# Mutations in a minibinder against a Helicobacter DUF3972 protein

The target is a DUF3972 domain-containing protein from Helicobacter.

Target sequence: MKANAQKQETWLLLDEFLRLSGLEKDKVMELINDKTIKSKIDGDKIYVEASTGTSALIKKVENRLVSLDMSGNALDPVFVEKTIATILGLHEKVTSAKDETIAAVKSENSFLKEALVSMQEIYDDDKKTIELLQQQLQKAQEEVEFVKRKYKLMWGRVSNSAT

Starting minibinder: SSAAEIIISFFVALADELGLLDPFEEEEEGWLRRLERALDDAEAGDEVDDEFAGMSPAQLRRNIRLVRELLRRVREQKRRRQ

Computed backbone of the complex, before any changes:
């Protein structure tokens, strides 16, 4: 049989796997120690690899029920393999798409924040320039008025009643 | 059967926990249609899709029954969430 199984690693929290499978923690830990179930530690949490965890569940269910279910041969390996592959494949697709979207939104948000800071800096610089130009205009206006007063004094020195 | 019930319940709960019930239903419906076509082809003596190569009509029937029950449980679970 050709190996056409593209195994995708999906990691479930140990606590979640226990809840979903109904298996006891001591039993699952034993299987982890046997390396029958793949596991990893990320931070403070233990994760169970979904494919090997599912295989272990199926094996336990089959062993417990070997003598109980004579009607219709309840499971088929194709069903089990295909169904878990579908779930895990969908999970990877959705997770990857969500991660890419979140990264894109975060990148855009960061870019926009930087753009806003730059625009505020330009605005502040422009405001300072406007204030400087207003001061220069005021000084120029005062200089014009001063010159105007000197001119009137020169021409009014002999004849103006302002005296 | 109780073995099928246990494993189907696990798959439904896993898909639900991962938030995948809608796309999972779509994929399994597609697979069911392909299984049904393959069974019809095999019983007619026609060439069966490579996806189902090596599967007997009996095995195809078993898978059809399992997928139908899985889909029934998925639809039931979706109603409970609403």
């Amino acid at each position: 049989m050709k190996a056409n199984a593209q195994k995708q690693e999906t990691w479930l929290l140990l606590d979640e796997f226990l809840r979903l499978s109904g298996l006891e923690k001591d039993k699952v830990m034993e299987l982890i120690n046997d390396k029958t179930i793949k596991s990893k530690i990320d931070g403070d949490k233990i994760y169970v690899e979904a494919s090997t965890g599912t295989s272990a569940l199926i094996k336990k269910v089959e062993n417990r029920l070997v003598s109980l279910d004579m009607s219709g041969n309840a499971l088929d390996p194709v069903f089990v393999e295909k169904t878990i592959a579908t779930i895990l494949g969908l999970h990877e697709k959705v997770t990857s798409a969500k991660d890419e979207t979140i990264a894109a939104v975060k990148s855009e948000n960061s870019f926009l924040k930087e753009a806003l800071v730059s625009m505020q800096e330009i605005y502040d610089d422009d405001k300072k320039t406007i204030e400087l130009l207003q001061q220069q205009l005021q000084k120029a206006q005062e200089e014009v008025e001063f010159v105007k007063r000197k001119y009137k004094l020169m021409w009014g020195r002999v004849s103006n009643s302002a005296t | 059967s109780s073995a099928a019930e246990i494993i189907i319940s696990f798959f439904v709960a896993l898909a639900d926990e991962l938030g995948l019930l809608d796309p999972f239903e779509e994929e399994e419906e597609g697979w069911l249609r392909r299984l049904e076509r393959a069974l019809d082809d095999a019983e007619a003596g026609d060439e069966v899709d490579d996806e189902f190569a090596g599967m007997s009509p009996a095995q195809l029937r078993r898978n059809i029954r399992l997928v139908r029950e899985l889909l029934r449980r998925v639809r039931e679970q979706k109603r409970r969430r609403q």

All structures and effects come from comparing computer predictions of the complex, and none is measured.

## Design 1: A3R+A15G+L70H

Applied to the starting binder, the first baseline, A3R+A15G+L70H is predicted to be highly detrimental to binding. In the baseline, Ala3, Ala15 and Leu70 rest against target Leu65, Ile87 and Phe79, respectively. The variant cannot be placed reliably, so its contacts are unknown. Polar groups at nonpolar sites and a helix-weakening glycine are plausible causes.

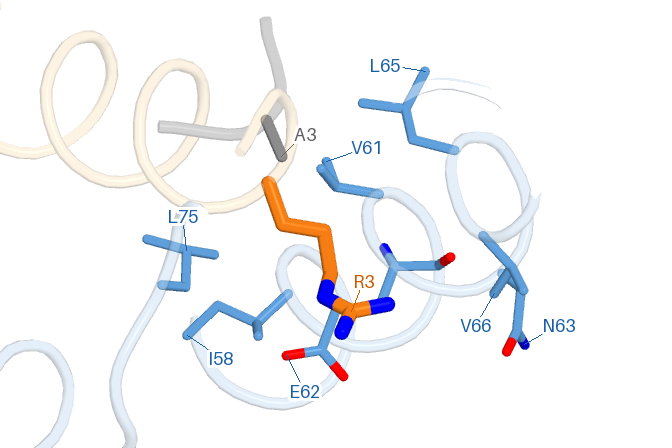
A3R, laid onto the baseline pose near target Val61 and Leu65, with the old side chain gray, the new one orange and target residues blue. Only one of the repeated predictions is pictured each time, with dashes for its possible hydrogen bonds; the discussion ignores those that don't recur across predictions.

## Design 2: A3M+Q59Y+L66I

Variant A3M+Q59Y+L66I is predicted to lower affinity. Met3 trades target Leu65 for Val61 and Arg64, while Tyr59 and Ile66 keep their predecessors' partners. Elsewhere, binder Ile8 and Trp31 leave target Phe79, and binder Met55 leaves Val78. This thinner packing may explain the decline, which cannot be assigned to one mutation.

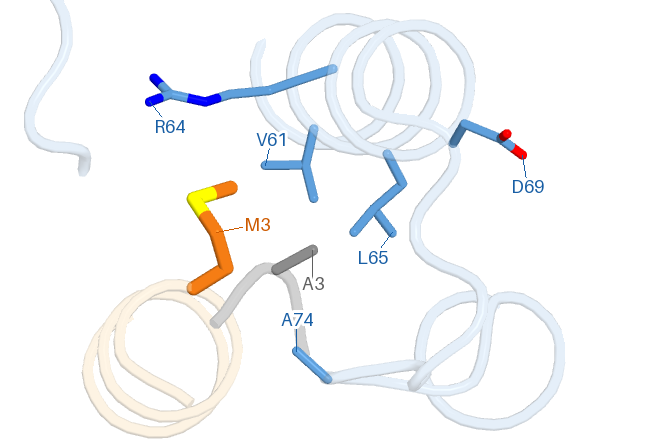
A3M with target Val61, Arg64 and Leu65.

## Design 3: A3P+E17H+L66Q

A3P+E17H+L66Q is predicted to bind more tightly than the baseline. Pro3 keeps target Leu65 and adds Val61, near the start of the first helix, where proline is easily accommodated. In the same helix, Glu17 has a salt bridge to target Arg19 but lies near the like-charged Glu16; His17 gives up the bridge and hydrogen-bonds to Glu16.

In the third helix, Gln66 retains leucine's packing on target Leu75 and Phe79, and its amide adds hydrogen bonds to the backbone of target Ala74 and Asp76. Any of these changes could contribute, and all three enter the new baseline.

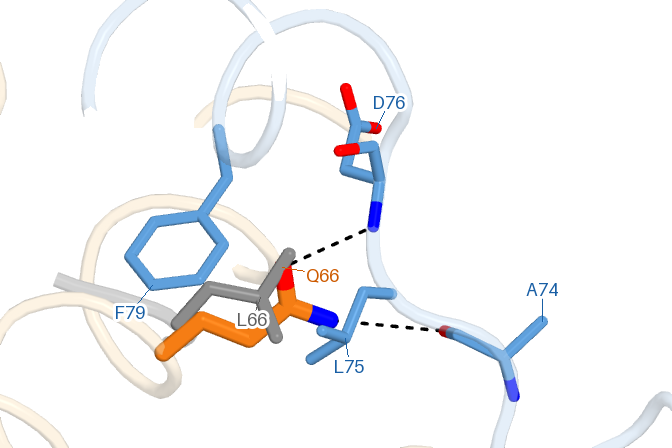
L66Q with target Ala74, Leu75, Asp76 and Phe79.

## Design 4: L18E

The mutation L18E is predicted to be highly detrimental to binding. Leu18, at the end of the first helix, lies against target Thr10 and His91, whereas glutamate only grazes them and Leu12. Binder Ala15 also loses target Ile87, and binder His17 loses its hydrogen bond to Glu16. A charged group probably cannot replace the nonpolar cover that leucine provides.

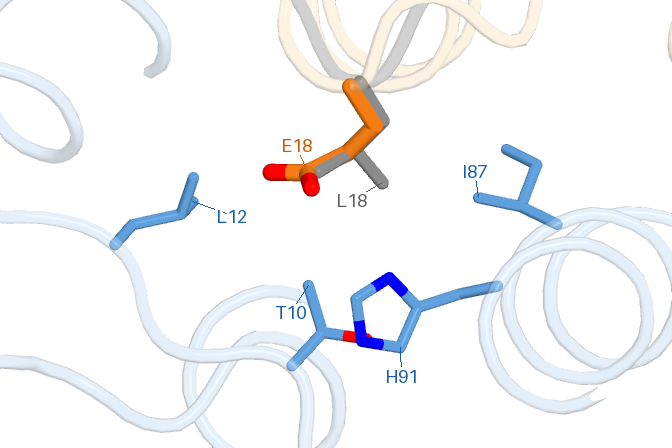
L18E with target Thr10, Leu12, Ile87 and His91.

## Design 5: H17W+R62Y+N63Y

Variant H17W+R62Y+N63Y is expected to lower affinity sharply. Trp17 adds packing on target Leu12 but forms no hydrogen bond to Glu16. Tyr62 forfeits the salt bridge to target Asp76, and Tyr63 loses the hydrogen bond to the target's Phe79 backbone. Binder Gln59 also stops hydrogen-bonding to Asp76. The added aromatic bulk apparently fails to compensate for these polar interactions.

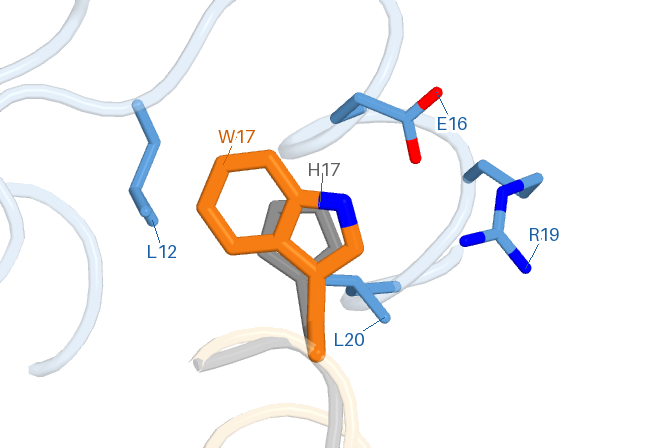
H17W with target Leu12, Glu16, Arg19 and Leu20.

## Design 6: F24L

F24L is predicted to be about as tight as the baseline. Phe24, in the second helix, spans target Thr83, Thr86, Ile87 and Leu90, while leucine keeps only Ile87. Packing shifts elsewhere, with binder Phe11 gaining target Phe79 and binder Ala15 losing Ile87. The full ring appears dispensable, but the mutation is not carried forward.

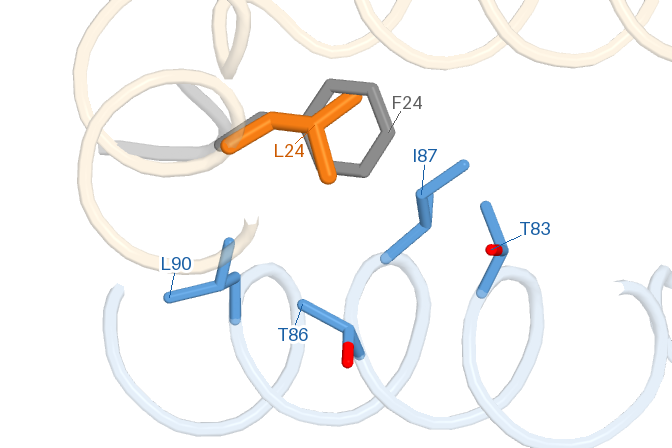
F24L with target Thr83, Thr86, Ile87 and Leu90.

## Design 7: W31L

In this binder, W31L is predicted to be neutral for binding. Trp31, in the second helix, contacts target Phe79 and Lys82, and leucine retains only Lys82. Binder Glu51 gains a salt bridge to that lysine, and binder Arg34 no longer brings a like charge near it, which may offset the lost packing. The baseline keeps Trp31.

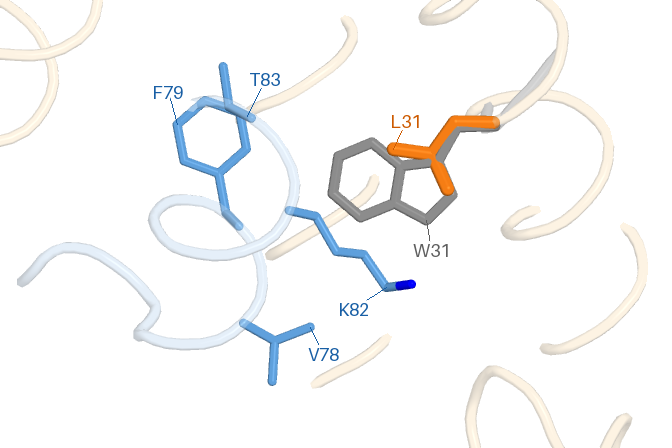
W31L with target Val78, Phe79, Lys82 and Thr83.

## Design 8: E27R+E28D+Q66F

Variant E27R+E28D+Q66F is predicted to lower affinity greatly. Arg27 still lies on target Thr86 and Leu90 but places positive charge near target Lys93. Asp28 loses glutamate's already marginal contact. Phe66 gives up both the backbone hydrogen bonds and the packing on target Leu75 and Phe79, merely brushing Thr83. Repulsion and the loss of Gln66 may both contribute.

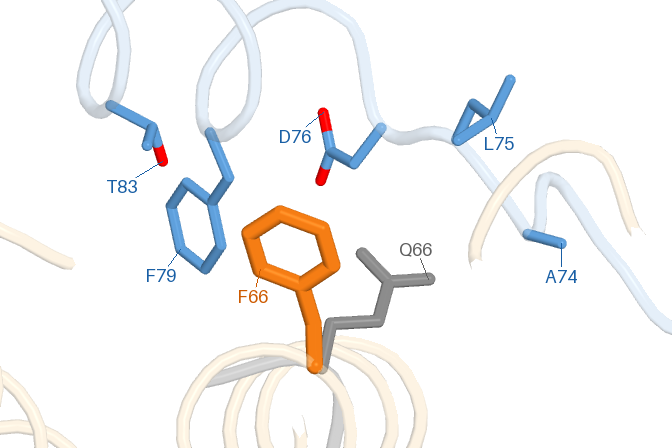
Q66F with target Ala74, Leu75, Asp76, Phe79 and Thr83.

## Design 9: I6E+F10Q+E28M

I6E+F10Q+E28M is modelled as a looser binder than the baseline. Phe10, in the first helix, sits among target Phe17, Leu20, Ser21, Thr54 and Leu57. Gln10 leaves this pocket and hydrogen-bonds to target Arg64, with which Glu6 now forms a salt bridge. Met28 gains packing on target Thr86, while binder Pro3 loses Val61 and Leu65. The new contacts seem insufficient to replace the nonpolar ones.

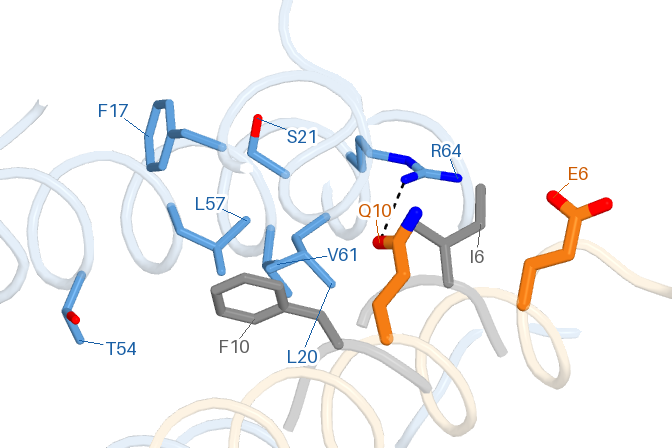
F10Q and I6E with target Phe17, Leu20, Leu57 and Arg64.

## Design 10: R73A

Applied to the baseline, R73A is predicted to be beneficial for binding. Neither arginine nor alanine at this third-helix position makes a stable contact with the target, and binder Gln66 loses its hydrogen bond to target Ala74. The contacts therefore do not explain the gain. R73A joins the baseline.

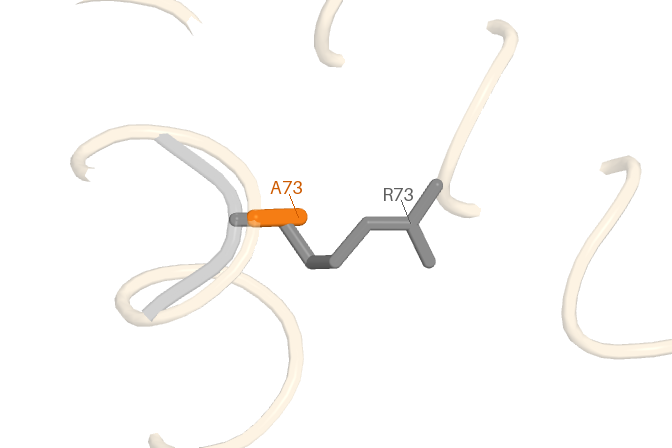
R73A, with no target residue close enough to be drawn.

## Design 11: W31Y

Variant W31Y is predicted to lower affinity. Tyr31 keeps target Lys82 and loses Phe79, and binder Arg62 stops packing on target Asp76. Leu31 loses Phe79 too without a predicted penalty, so that loss alone is an inadequate explanation. Tyrosine lacks the accompanying charge changes around Lys82, although the two designs also have different baselines.

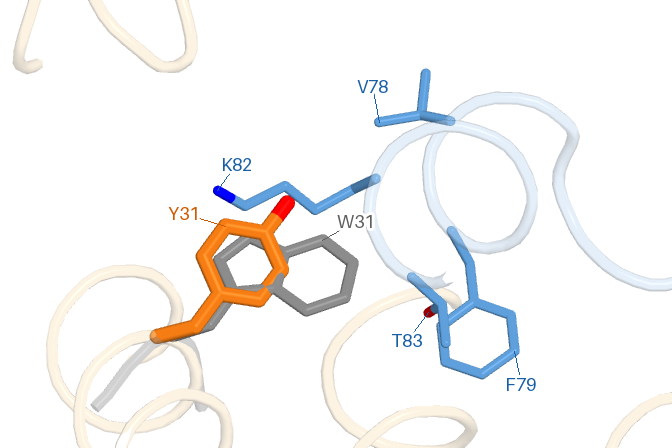
W31Y with target Val78, Phe79, Lys82 and Thr83.

## Design 12: F24Y+E27V+Q66Y

F24Y+E27V+Q66Y is expected to bind more loosely than the baseline. Tyr24 keeps the existing packing and reaches target Leu90, and Val27 keeps target Thr86 and Leu90. Tyr66 stays on target Leu75 and Phe79 but loses the hydrogen bond to the Asp76 backbone, while binder Arg62 and Asn63 also lose contacts nearby. A weaker hold on this target loop is a plausible cause.

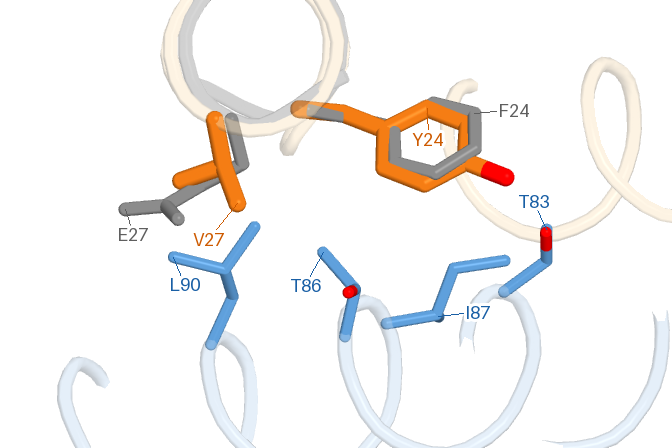
F24Y and E27V with target Thr83, Thr86, Ile87 and Leu90.

## Design 13: I6R+I7V+H17L

The combination I6R+I7V+H17L is predicted to be neutral for binding. Ile6 only skims target Val61, so little is lost when Arg6 makes no lasting contact. Val7 preserves the packing on target Ile58, Val61 and Leu75. Leu17 still touches target Glu16 but loses the hydrogen bond and the contact with target Leu20, suggesting that neither is essential. The baseline is unchanged.

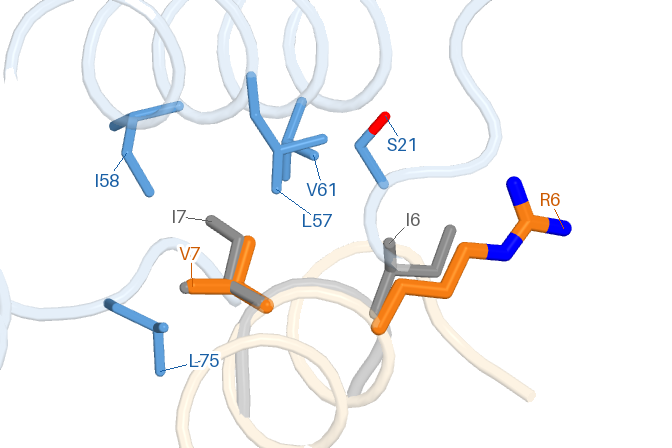
I7V and I6R with target Leu57, Ile58, Val61 and Leu75.

## Design 14: Q66M

Variant Q66M is computed to lower affinity. Methionine keeps target Phe79 but loses Leu75 and the hydrogen bond to the Asp76 backbone. Binder Arg62 also loses its bond to target Ala74 and its packing on Asp76. This isolated mutation, with a side chain of similar length, suggests that the amide of Gln66 helps organize the contacts with the loop.

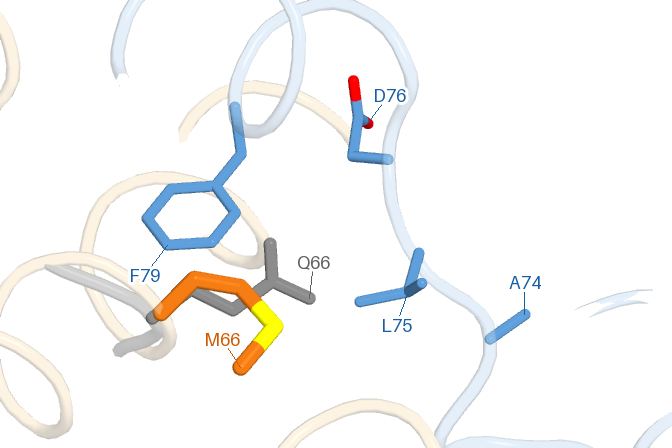
Q66M with target Ala74, Leu75, Asp76 and Phe79.

## Design 15: L14V+P23A+L70M

L14V+P23A+L70M is predicted to be much looser than the baseline. Leu14, in the first helix, reaches target Leu12 and Ile87, whereas the shorter valine makes only slight contact with Ile87. Binder Phe11 loses target Val80, and binder Ala15 loses Ile87. Ala23 and Met70 retain target Leu90 and Phe79, respectively. A gap at position 14 is a likely contributor, though it is not tested alone.

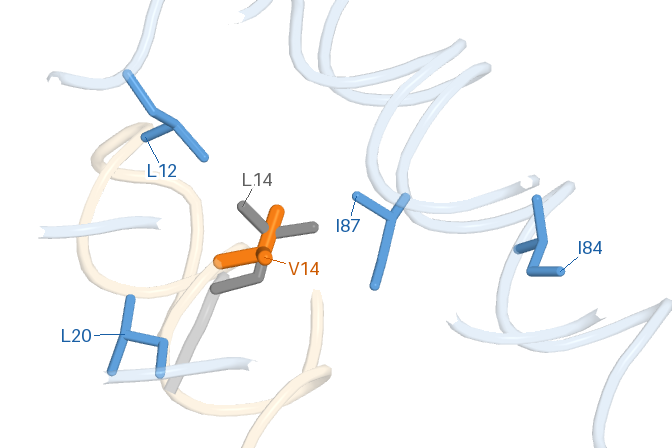
L14V with target Leu12, Leu20, Ile84 and Ile87.

## Design 16: F10S

On its own, F10S is predicted to be highly detrimental to binding. Serine abandons the pocket formed by target Phe17, Leu20, Ser21, Thr54 and Leu57, and hydrogen-bonds to target Arg64. Binder Ile7, Leu14 and Ala15 also lose packing. As with Gln10, a polar contact appears to be a poor substitute for a ring filling this largely hydrophobic site.

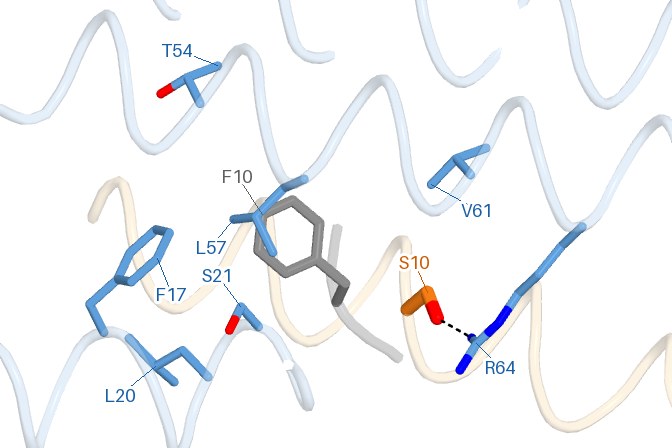
F10S with target Phe17, Leu20, Ser21, Thr54, Leu57 and Arg64.

## Design 17: I6V+F11Y+L20I

Variant I6V+F11Y+L20I is predicted to preserve affinity. Val6 settles against target Val61. Tyr11 keeps the ring's packing on target Thr83, Ile84 and Ile87, and replaces packing on Val80 with a hydrogen bond to its backbone. Binder Ile20 keeps target Leu90 and exchanges His91 for Ile87. These conservative changes appear to balance small losses elsewhere, and they are not carried forward.

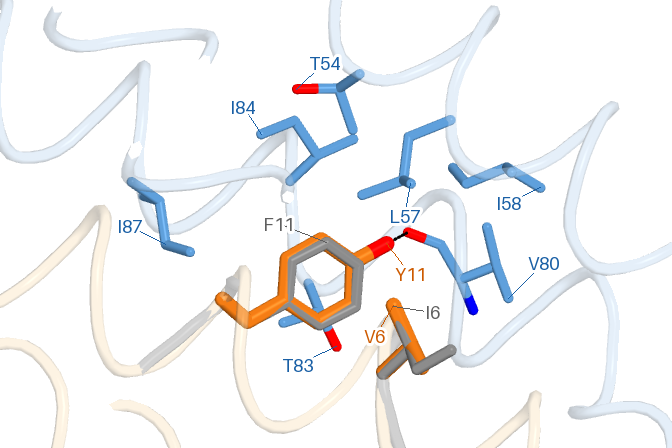
F11Y and I6V with target Val80, Thr83, Ile84 and Ile87.

## The final design: A3P+E17H+L66Q+R73A

Design 10 is the best overall. Its modelled interface is confident, and it is predicted to bind far better than the starting minibinder.

Final sequence: SSPAEIIISFFVALADHLGLLDPFEEEEEGWLRRLERALDDAEAGDEVDDEFAGMSPAQLRRNIRQVRELLRAVREQKRRRQ

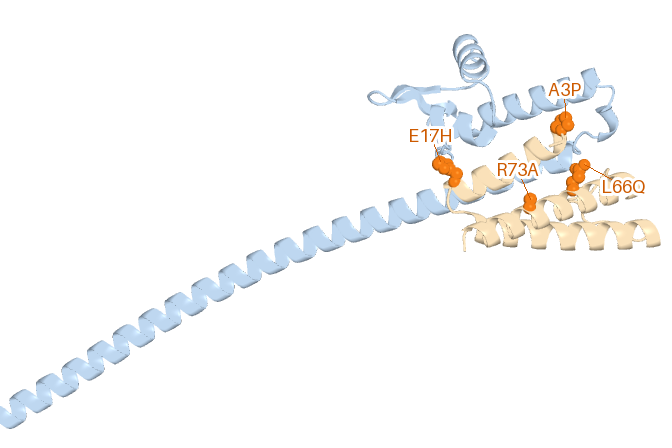
The final complex, with the target pale blue, the binder pale orange and the side chains of A3P+E17H+L66Q+R73A as orange spheres.

## What the target favors

The predictions favor a hydrophobic face on the binder's first helix. The clearest requirements are a large nonpolar group such as Phe10 in the pocket around target Phe17, Leu20 and Leu57, and a nonpolar residue such as Leu18 against target Thr10 and His91. Combined mutations also point to leucine at position 14, and allow phenylalanine or tyrosine at 11 and isoleucine or valine at 7.

On the third helix, the predictions favor side chains that hydrogen-bond to the target loop from Ala74 to Asp76. Gln66 does so while also packing on target Leu75 and Phe79, supported by binder Gln59, Arg62 and Asn63. Alanine is preferred to arginine at binder position 73, for reasons the contacts do not reveal. Binder positions 6 and 17 allow some variation, and 24 and 31 each accept leucine.

The predictions argue against small or polar residues at binder position 10, glutamate at 18, tyrosine at 31 and nonpolar replacements for Gln66. With less certainty, they also disfavor shortening Leu14, placing aromatic rings at 62 and 63, and bringing positive charge near target Lys93.